# Designing a minibinder against thioredoxin

The target is thioredoxin from Actinomycetes.

Target sequence: MASITLDEANFESTVTSGGIVLVDFWAEWCGPCKRFGPIFEDASGKNEDIVFGKVDTESALDLATQLQIQAIPTLMAFKDGKLLFRNSGALNAAQLDSLISQVREYEPGKDEND

Starting binder sequence: SEKERRFRFRLIVASNKNPEYIELADKVFSKLPPEEFYKKLDKVFEKYKDKDSDKDWEEMAKELIKLLKEYLKEN

Backbone model:
């Protein structure tokens, strides 16, 4: 299963769907995005329980603006609708694998108690 | 405008979070630049859309900033 396209119509419902969702913000004129894209796509084939979404900032400008995207590529990671990670820059495969492991280890009930 | 919003966004992300370049973009777009200027910006993005190196990304940013500075000198 390849990544899916996210835009203003499906972003919120996708990231709040109750599982792990990774989102890659990109544009066709962005060189570093082209280096990260294949790494993101490869991870989507190895982690079929995780939703891998891509936002084309050219076609979804309102969404990118609303989320205050100021650098691309930007990667967001959600678990059970909670934003756990947001940072810019092209991760290599080892860095992306490490992030995925950290997101899987996050326990959602941890922040609910004192 | 929609075109202004698009190019403001493009310039923000192409500047690699440099606040001075964001400020330059603000100054230029507050002057309501003409269509010809937007065409110049668009040509830069088209020039680099098939390129993927960090050097090319840096060169694109330099070309964009040069256009912004030249516009402010003339206007």
């Amino acid at each position: 299963m390849a990544s899916i396209t996210l835009d203003e119509a499906n972003f919120e419902s996708t990231v709040t769907s109750g599982g792990i969702v990774l989102v890659d913000f990109w544009a066709e004129w962005c060189g570093p995005c082209k280096r990260f894209g294949p790494i993101f796509e490869d991870a989507s084939g190895k982690n079929e329980d995780i939703v891998f979404g891509k936002v084309d900032t050219e076609s979804a400008l309102d969404l990118a603006t609303q989320l205050q995207i100021q650098a691309i590529p930007t990667l967001m990671a959600f678990k059970d609708g909670k934003l756990l990670f947001r940072n810019s820059g092209a991760l290599n495969a080892a860095q992306l694998d490490s992030l995925i492991s950290q997101v899987r280890e996050y326990e959602p009930g941890k922040d609910e108690n004192d | 405008s929609e075109k202004e919003r698009r190019f403001r966004f493009r310039l923000i992300v192409a500047s690699n979070k440099n606040p001075e370049y964001i400020e330059l973009a603000d100054k230029v777009f507050s002057k309501l630049p003409p269509e010809e200027f937007y065409k110049k910006l668009d040509k830069v993005f088209e020039k680099y859309k098939d390129k993927d190196s960090d050097k090319d990304w840096e060169e694109m940013a330099k070309e964009l900033i040069k256009l912004l500075k030249e516009y402010l000198k003339e206007n």

All structures and binding effects here are inferred by computation rather than observed.

## Arg6Ala and Lys17Arg

What is the binding verdict on Arg6Ala with Lys17Arg? Unfavorable: predicted binding is much weaker, and the starting binder remains the parent sequence.

In the binder's first helix, Arg6 forms a salt bridge and a backbone hydrogen bond with target Glu58, which alanine's methyl group cannot do. Loop residue Lys17 only grazes target Gln70. The variant has no reliable modelled placement, so losing Arg6 is only a plausible cause.

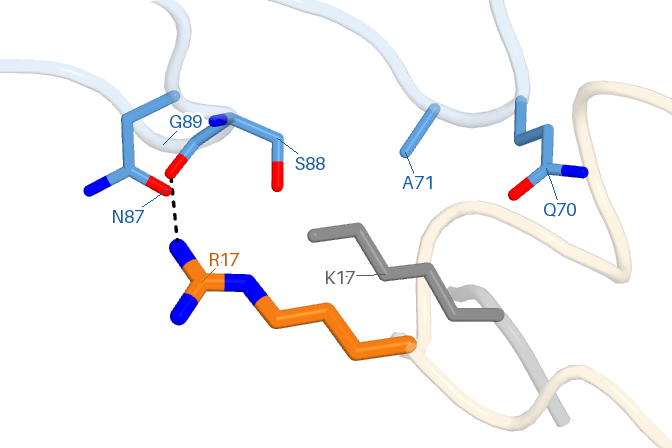
Lys17Arg near target Gln70, Ala71 and Asn87, with the old side chain gray, the new one orange and target residues blue. These views use one predicted model apiece and draw its polar contacts as dashes; some don't hold up in repeat predictions, and the text doesn't count them.

## Phe9Tyr and Lys51Phe

Do Phe9Tyr and Lys51Phe bring about stronger binding than the parent sequence has? No, predicted binding is about equal, and neither is kept.

Binder Phe9, in the first helix, rests against target Thr57, Leu61, Ala64 and Ile69. Tyrosine preserves most of that packing and hydrogen-bonds to the Ile69 backbone. In a binder loop, Phe51 makes a backbone hydrogen bond with target Lys34, which Lys51 only brushes. The new bonds bring no net benefit here.

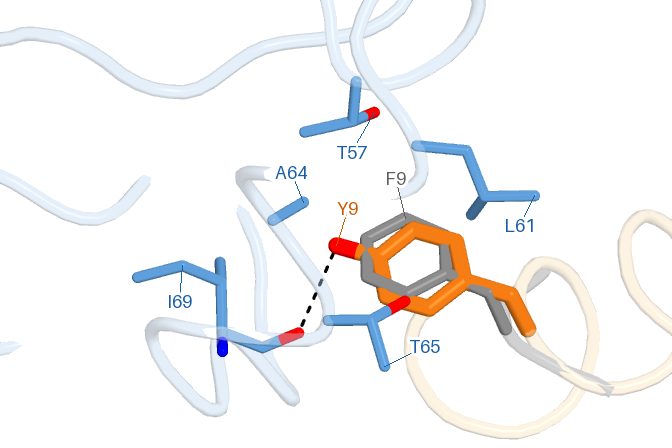
Phe9Tyr beside target Thr57, Leu61, Ala64, Thr65 and Ile69.

## Asn16Gly and Glu23Lys

What happens to binding with Asn16Gly and Glu23Lys? Very little: the prediction is roughly unchanged, and the parent sequence stays.

Binder position 16 lies in a loop and position 23 in the second helix. Neither touches the target consistently before or after, which may explain why even a charge reversal is tolerated.

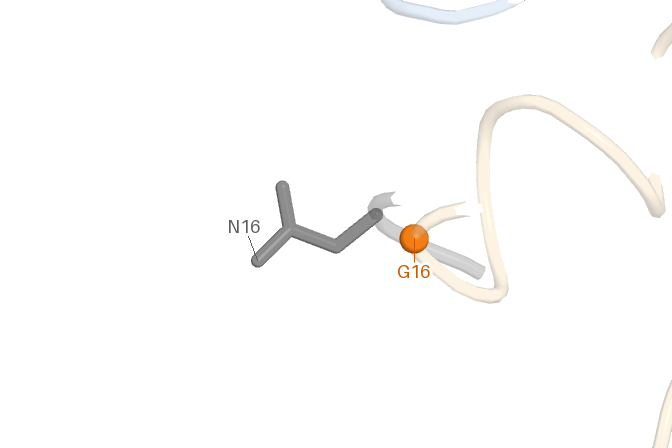
Asn16Gly, with no target residue close enough to draw.

## Arg10Tyr, Lys49Glu and Lys51Phe

Do Arg10Tyr, Lys49Glu and Lys51Phe leave affinity intact? No, predicted affinity drops sharply, and all are discarded.

Arg10, in the binder's first helix, lies against target Trp29 and pairs with Glu58; tyrosine lacks the charge for that salt bridge. Binder loop residues Lys49 and Lys51 sit by target Lys34. Since Lys51Phe is tolerated in an earlier step, suspicion falls on the other mutations, but the complex is too uncertain to show new contacts.

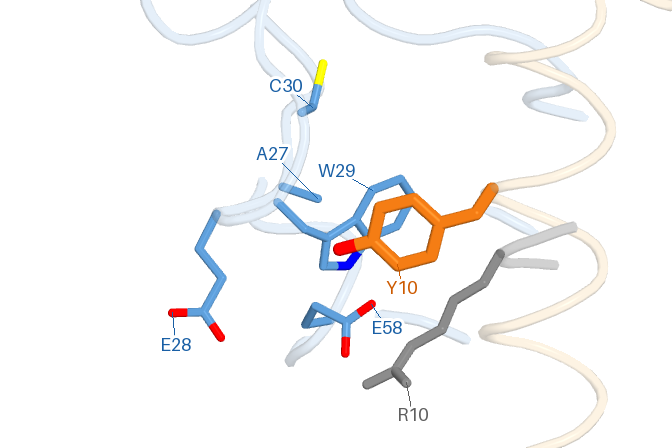
Arg10Tyr, overlaid on the earlier design's pose, near target Trp29, Cys30 and Glu58.

## Phe9Tyr, Lys17Gly and Lys49Gly

Do Phe9Tyr, Lys17Gly and Lys49Gly strengthen binding? Yes, predicted binding is stronger, and this variant becomes the parent sequence.

Binder Tyr9 again reaches the backbone of target Ile69. In the binder's loops, Gly49 retains the backbone hydrogen bond with target Lys34, while Gly17 turns a glancing contact with target Gln70 into a backbone-to-backbone hydrogen bond. Glycine's flexibility may permit that approach, though this step alone cannot assign credit.

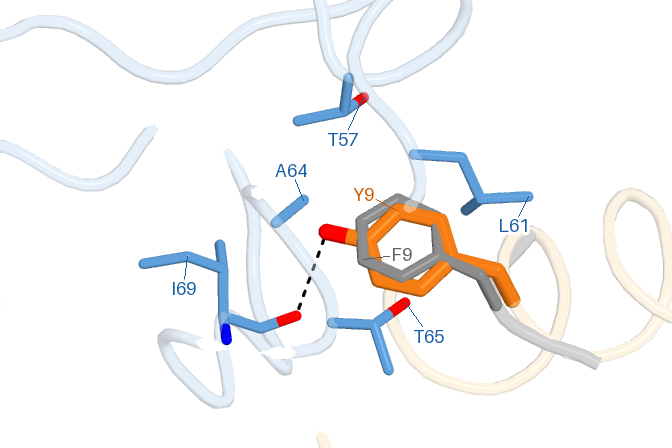
Phe9Tyr with target Thr57, Leu61, Ala64, Thr65 and Ile69.

## Gly17Lys

Would Gly17Lys be a gain or a loss for binding? A large predicted loss, so glycine stays.

Restoring lysine to this binder loop replaces the backbone hydrogen bond to target Gln70 with simple packing. This lone reversal shows that Gly17 matters in the parent sequence, probably by letting the backbones meet.

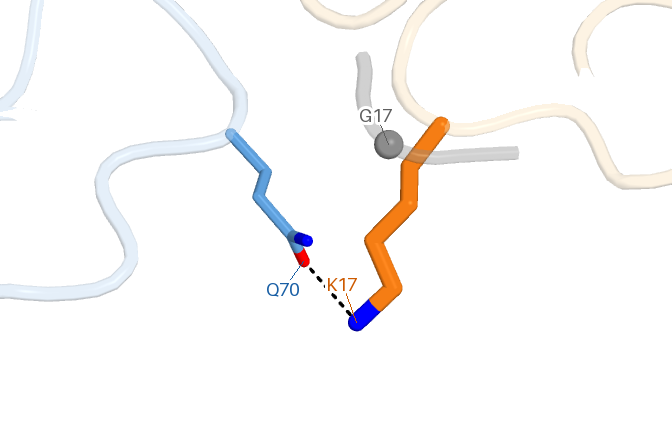
Gly17Lys next to target Gln70.

## Val13Ala and Phe45Met

How does the binding verdict fall for Val13Ala with Phe45Met? Unfavorable: predicted binding is weaker, and the pair is dropped.

Val13, in the binder's first helix, nestles among target Trp29, Gln70, Ala71 and Ile72. The smaller alanine holds on to only Ile72. In the binder's third helix, Met45 touches target Trp29 as Phe45 does. An underfilled hydrophobic patch is the likelier explanation, though losing the aromatic ring could contribute.

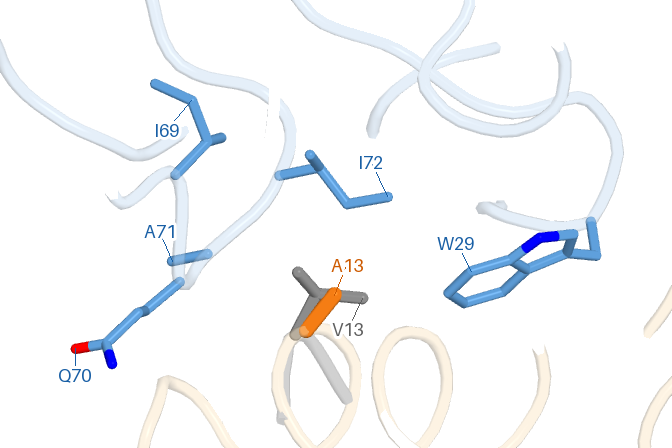
Val13Ala among target Trp29, Ile69, Gln70, Ala71 and Ile72.

## Arg5Phe, Val13Ala and Asp52Glu

Do Arg5Phe, Val13Ala and Asp52Glu yield stronger binding than the parent sequence? No, predicted binding weakens greatly, and none is retained.

Arg5, in the binder's first helix, leans on target Leu61 and forms a salt bridge with Asp62, which phenylalanine cannot match. Ala13 again removes hydrophobic bulk, and Glu52 lengthens a binder loop residue lying against target Gly31 and Arg35. No dependable bound arrangement emerges, so their effects remain unresolved.

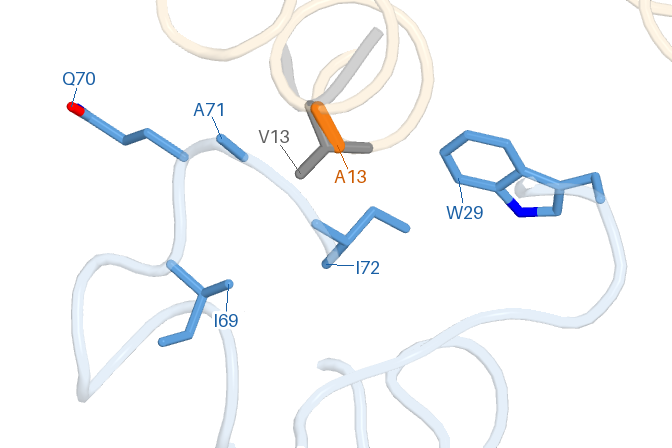
Val13Ala near target Trp29 and the stretch from Ile69 to Ile72.

## Tyr9Pro

What becomes of binding with Tyr9Pro? It is predicted to get far weaker, so tyrosine stays.

Proline has neither the ring that covers target Leu61 and Ala64 nor the hydroxyl that can reach the Ile69 backbone. It also lacks a backbone amide hydrogen and may distort the binder's first helix. The variant cannot be placed on the target with confidence.

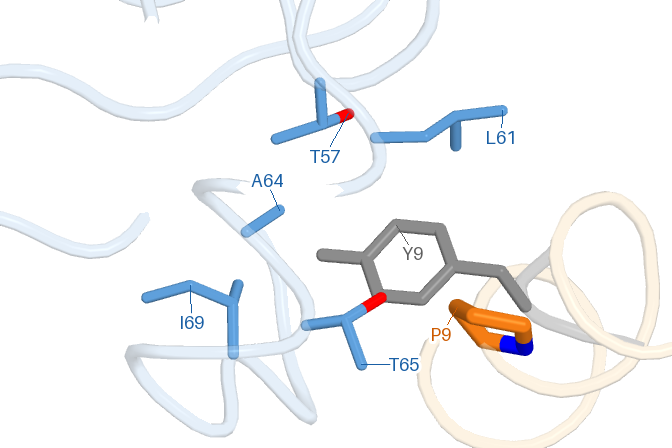
Tyr9Pro near target Thr57, Leu61, Ala64, Thr65 and Ile69.

## Phe7Tyr and Val13Leu

Is affinity left as it is by Phe7Tyr and Val13Leu? No, predicted affinity increases, and both enter the parent sequence.

Both lie in the binder's first helix, where position 7 has no lasting target contact with either ring. Leu13 keeps valine's partners and extends to target Ile69, while binder Tyr9 shifts from target Thr57 to Thr65. Fuller hydrophobic packing is a reasonable explanation, although leucine is not tested alone.

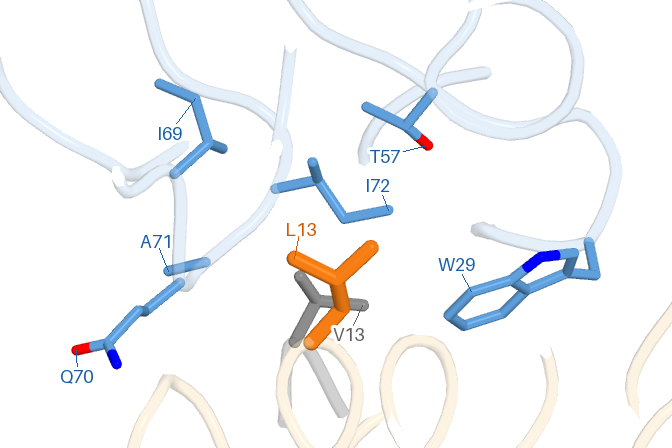
Val13Leu among target Trp29, Thr57, Ile69, Gln70, Ala71 and Ile72.

## Arg5Gln and Ala14Leu

Do Arg5Gln and Ala14Leu strengthen binding? No, predicted binding is much weaker, and both are set aside.

In the binder's first helix, neutral Gln5 loses the salt bridge to target Asp62 and only skims Leu61. Leu14 presses on target Trp29 more fully than alanine, but binder Met60 loses its packing there. The missing charge pair is a likely cost, and crowding around Trp29 may be another.

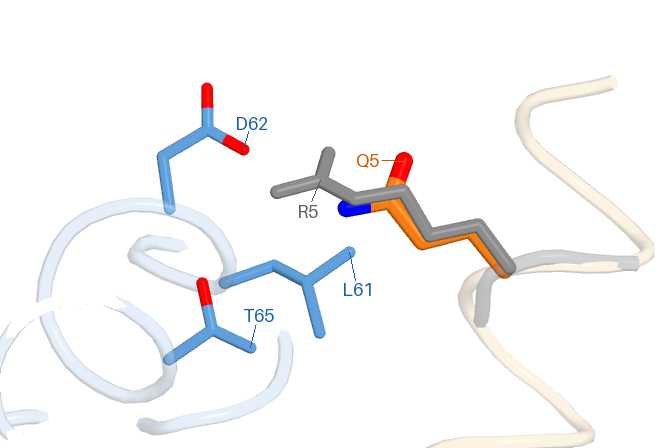
Arg5Gln beside target Leu61, Asp62 and Thr65.

## Tyr21Met

Is Tyr21Met a gain or a loss for binding? A predicted gain, and the variant becomes the parent sequence.

Position 21, in the binder's second helix, makes no sustained target contact as either residue. Elsewhere, binder Leu13 picks up target Thr57, and binder Met60 eases away from target Trp29. The contacts do not clearly explain the gain; a change in the binder's own packing is possible.

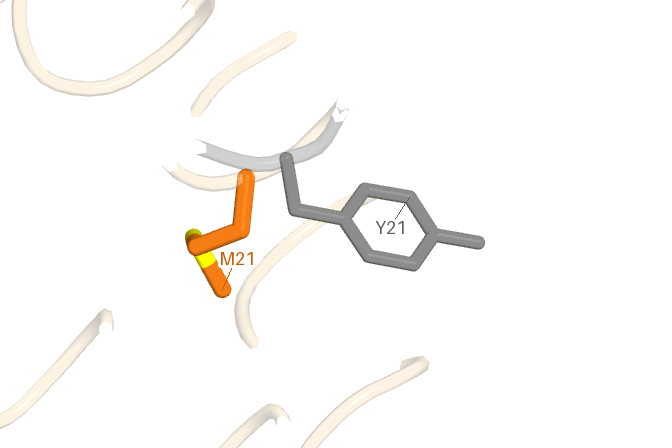
Tyr21Met, with no target residue near enough to show.

## Arg6Ile and Ser53Arg

What verdict do Arg6Ile and Ser53Arg receive for binding? Unfavorable: predicted binding is far weaker, and neither is adopted.

Binder Ile6 gives up both the salt bridge and the hydrogen bond to target Glu58. In a binder loop, Arg53 grazes target Arg35 much as serine does, but brings like charges close. Lost attraction and added repulsion could both contribute.

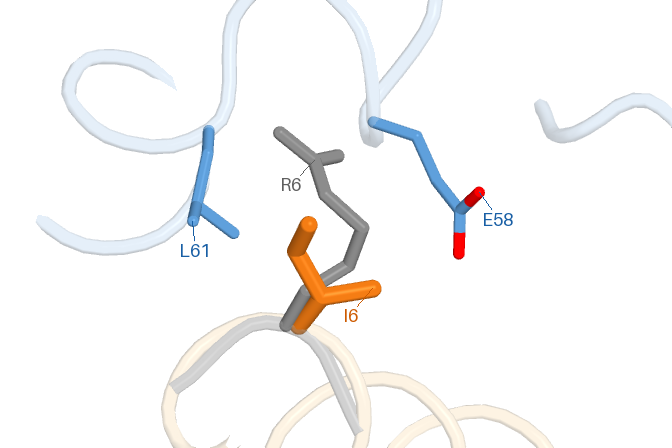
Arg6Ile beside target Glu58 and Leu61.

## Arg6Glu, Tyr9Arg and Met60Leu

Do Arg6Glu, Tyr9Arg and Met60Leu produce stronger binding than the parent sequence? No, predicted binding falls steeply, so they are rejected.

Binder Glu6 loses the bonds to target Glu58 and may repel it. Binder Arg9 hydrogen-bonds to target Thr65 and the Ile69 backbone but leaves Ala64. In the binder's fourth helix, Leu60 loses methionine's faint contact with target Trp29. The added hydrogen bond apparently cannot offset these losses.

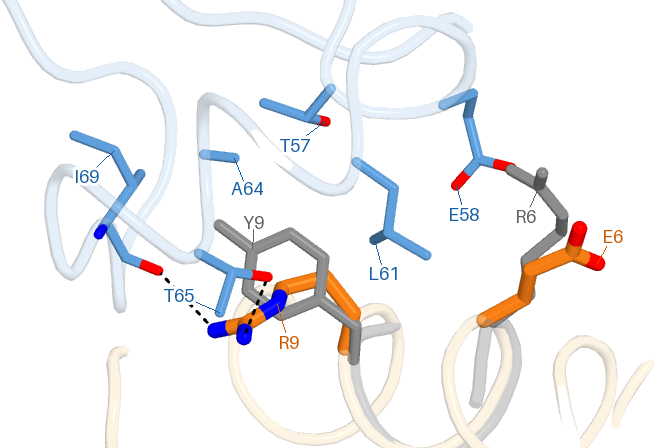
Tyr9Arg and Arg6Glu near target Glu58, Leu61, Ala64, Thr65 and Ile69.

## Arg5Lys and Leu13Ser

How does binding respond to Arg5Lys and Leu13Ser? It is predicted to weaken greatly, and the parent sequence stands.

Binder Lys5 keeps the positive charge yet misses the salt bridge to target Asp62, suggesting that arginine's reach and shape matter. Small, polar Ser13 merely brushes the target surface around Trp29 and Ile72 that leucine covers. Either change could account for the decline.

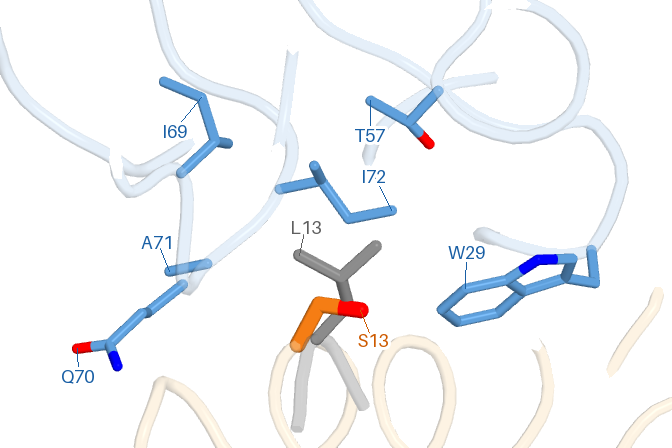
Leu13Ser among target Trp29, Thr57, Ile69, Gln70, Ala71 and Ile72.

## Arg5Leu, Leu13Ala and Lys51Pro

Does affinity survive Arg5Leu, Leu13Ala and Lys51Pro intact? No, predicted affinity drops heavily, and none carries forward.

Binder Leu5 cannot pair with target Asp62, Ala13 offers little hydrophobic bulk, and Pro51 stiffens a binder loop that lightly touches target Gly31. The modelled complex is unreliable, but the result resembles the earlier step that changes positions 5 and 13 to phenylalanine and alanine.

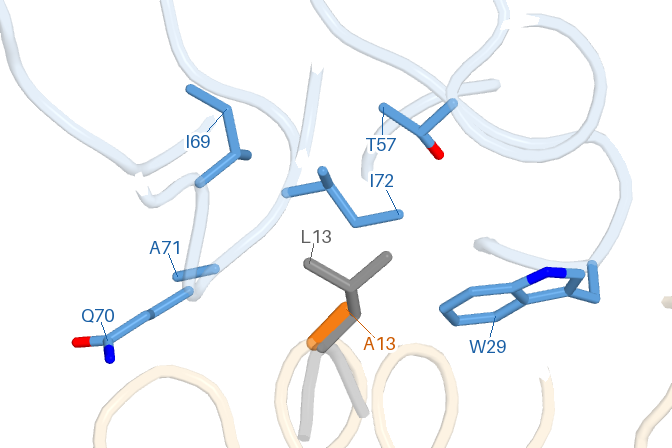
Leu13Ala near target Trp29, Thr57 and Ile69 through Ile72.

## Gly17Leu and Asp52Val

Do the loop mutations Gly17Leu and Asp52Val strengthen binding? No, predicted binding is much weaker, and both are dropped.

Binder Val52 preserves aspartate's packing against target Gly31 and Arg35 and its backbone hydrogen bond, though not its charge. Binder Leu17, like lysine, touches target Gln70 without the backbone-to-backbone bond. That parallel points to position 17 without clearing valine.

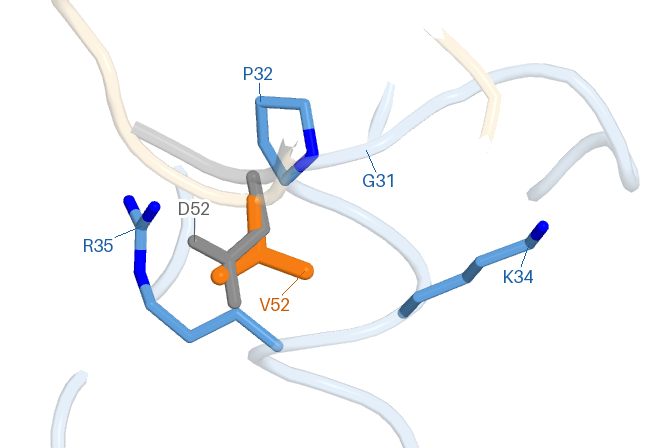
Asp52Val beside target Gly31, Pro32, Lys34 and Arg35.

## Tyr9Gln

Would binding gain or lose from Tyr9Gln? It suffers a large predicted loss, so tyrosine is retained.

Binder Gln9 still touches target Leu61 and hydrogen-bonds to the Ile69 backbone, but no longer covers Ala64 or Thr65. The hydrogen bond alone seems insufficient without the broad aromatic ring.

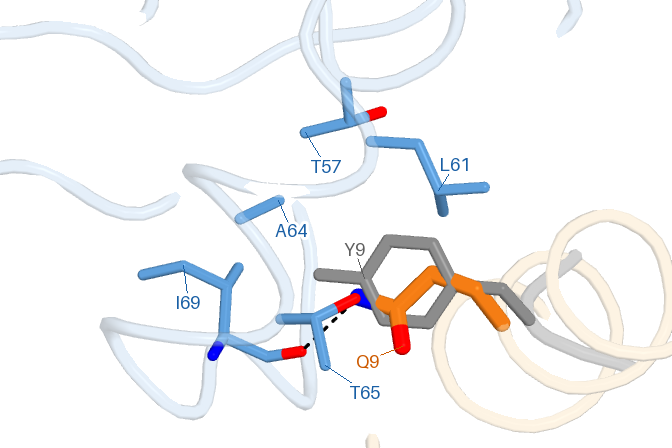
Tyr9Gln among target Thr57, Leu61, Ala64, Thr65 and Ile69.

## What this target wants from a binder

The best design overall carries Phe7Tyr, Phe9Tyr, Val13Leu, Lys17Gly, Tyr21Met and Lys49Gly. It is predicted to bind far better than the starting binder, with a confidently modelled interface.

Final binder sequence: SEKERRYRYRLILASNGNPEMIELADKVFSKLPPEEFYKKLDKVFEKYGDKDSDKDWEEMAKELIKLLKEYLKEN

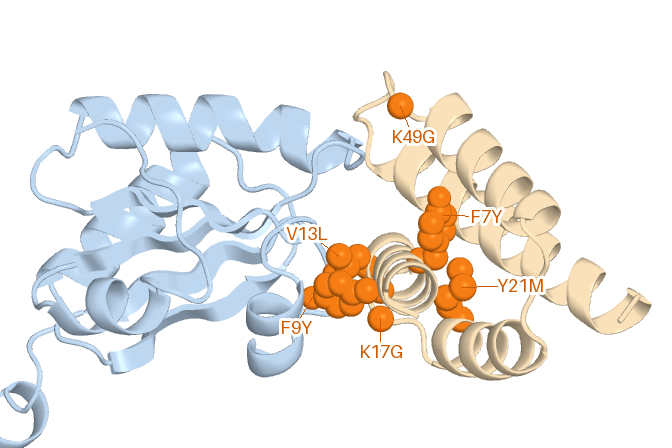
The final complex, with the target pale blue, the binder pale orange and side chains that differ from the start as orange spheres.

The predictions favor a first helix with arginines at binder positions 5, 6 and 10, facing target Asp62 and Glu58. Every variant replacing one fares much worse, although each carries other mutations too. They also favor an aromatic ring at binder position 9, against target Leu61 and Ala64, and a substantial aliphatic side chain such as leucine at 13, between target Trp29 and Ile69 through Ile72. Glycine at binder position 17 suits backbone pairing with target Gln70, and methionine is preferred to tyrosine at 21 for reasons that remain unclear.

Binder Phe45 and Trp57 add aromatic packing against target Trp29, while binder Gly49, Asp52 and Asp54 engage target Lys34 and Arg35. These positions are less well tested, and Asp54 and Trp57 are never varied.

The predictions argue against removing the interface arginines, putting proline or a flexible polar side chain at binder position 9, shrinking position 13, or placing a bulky side chain at 17.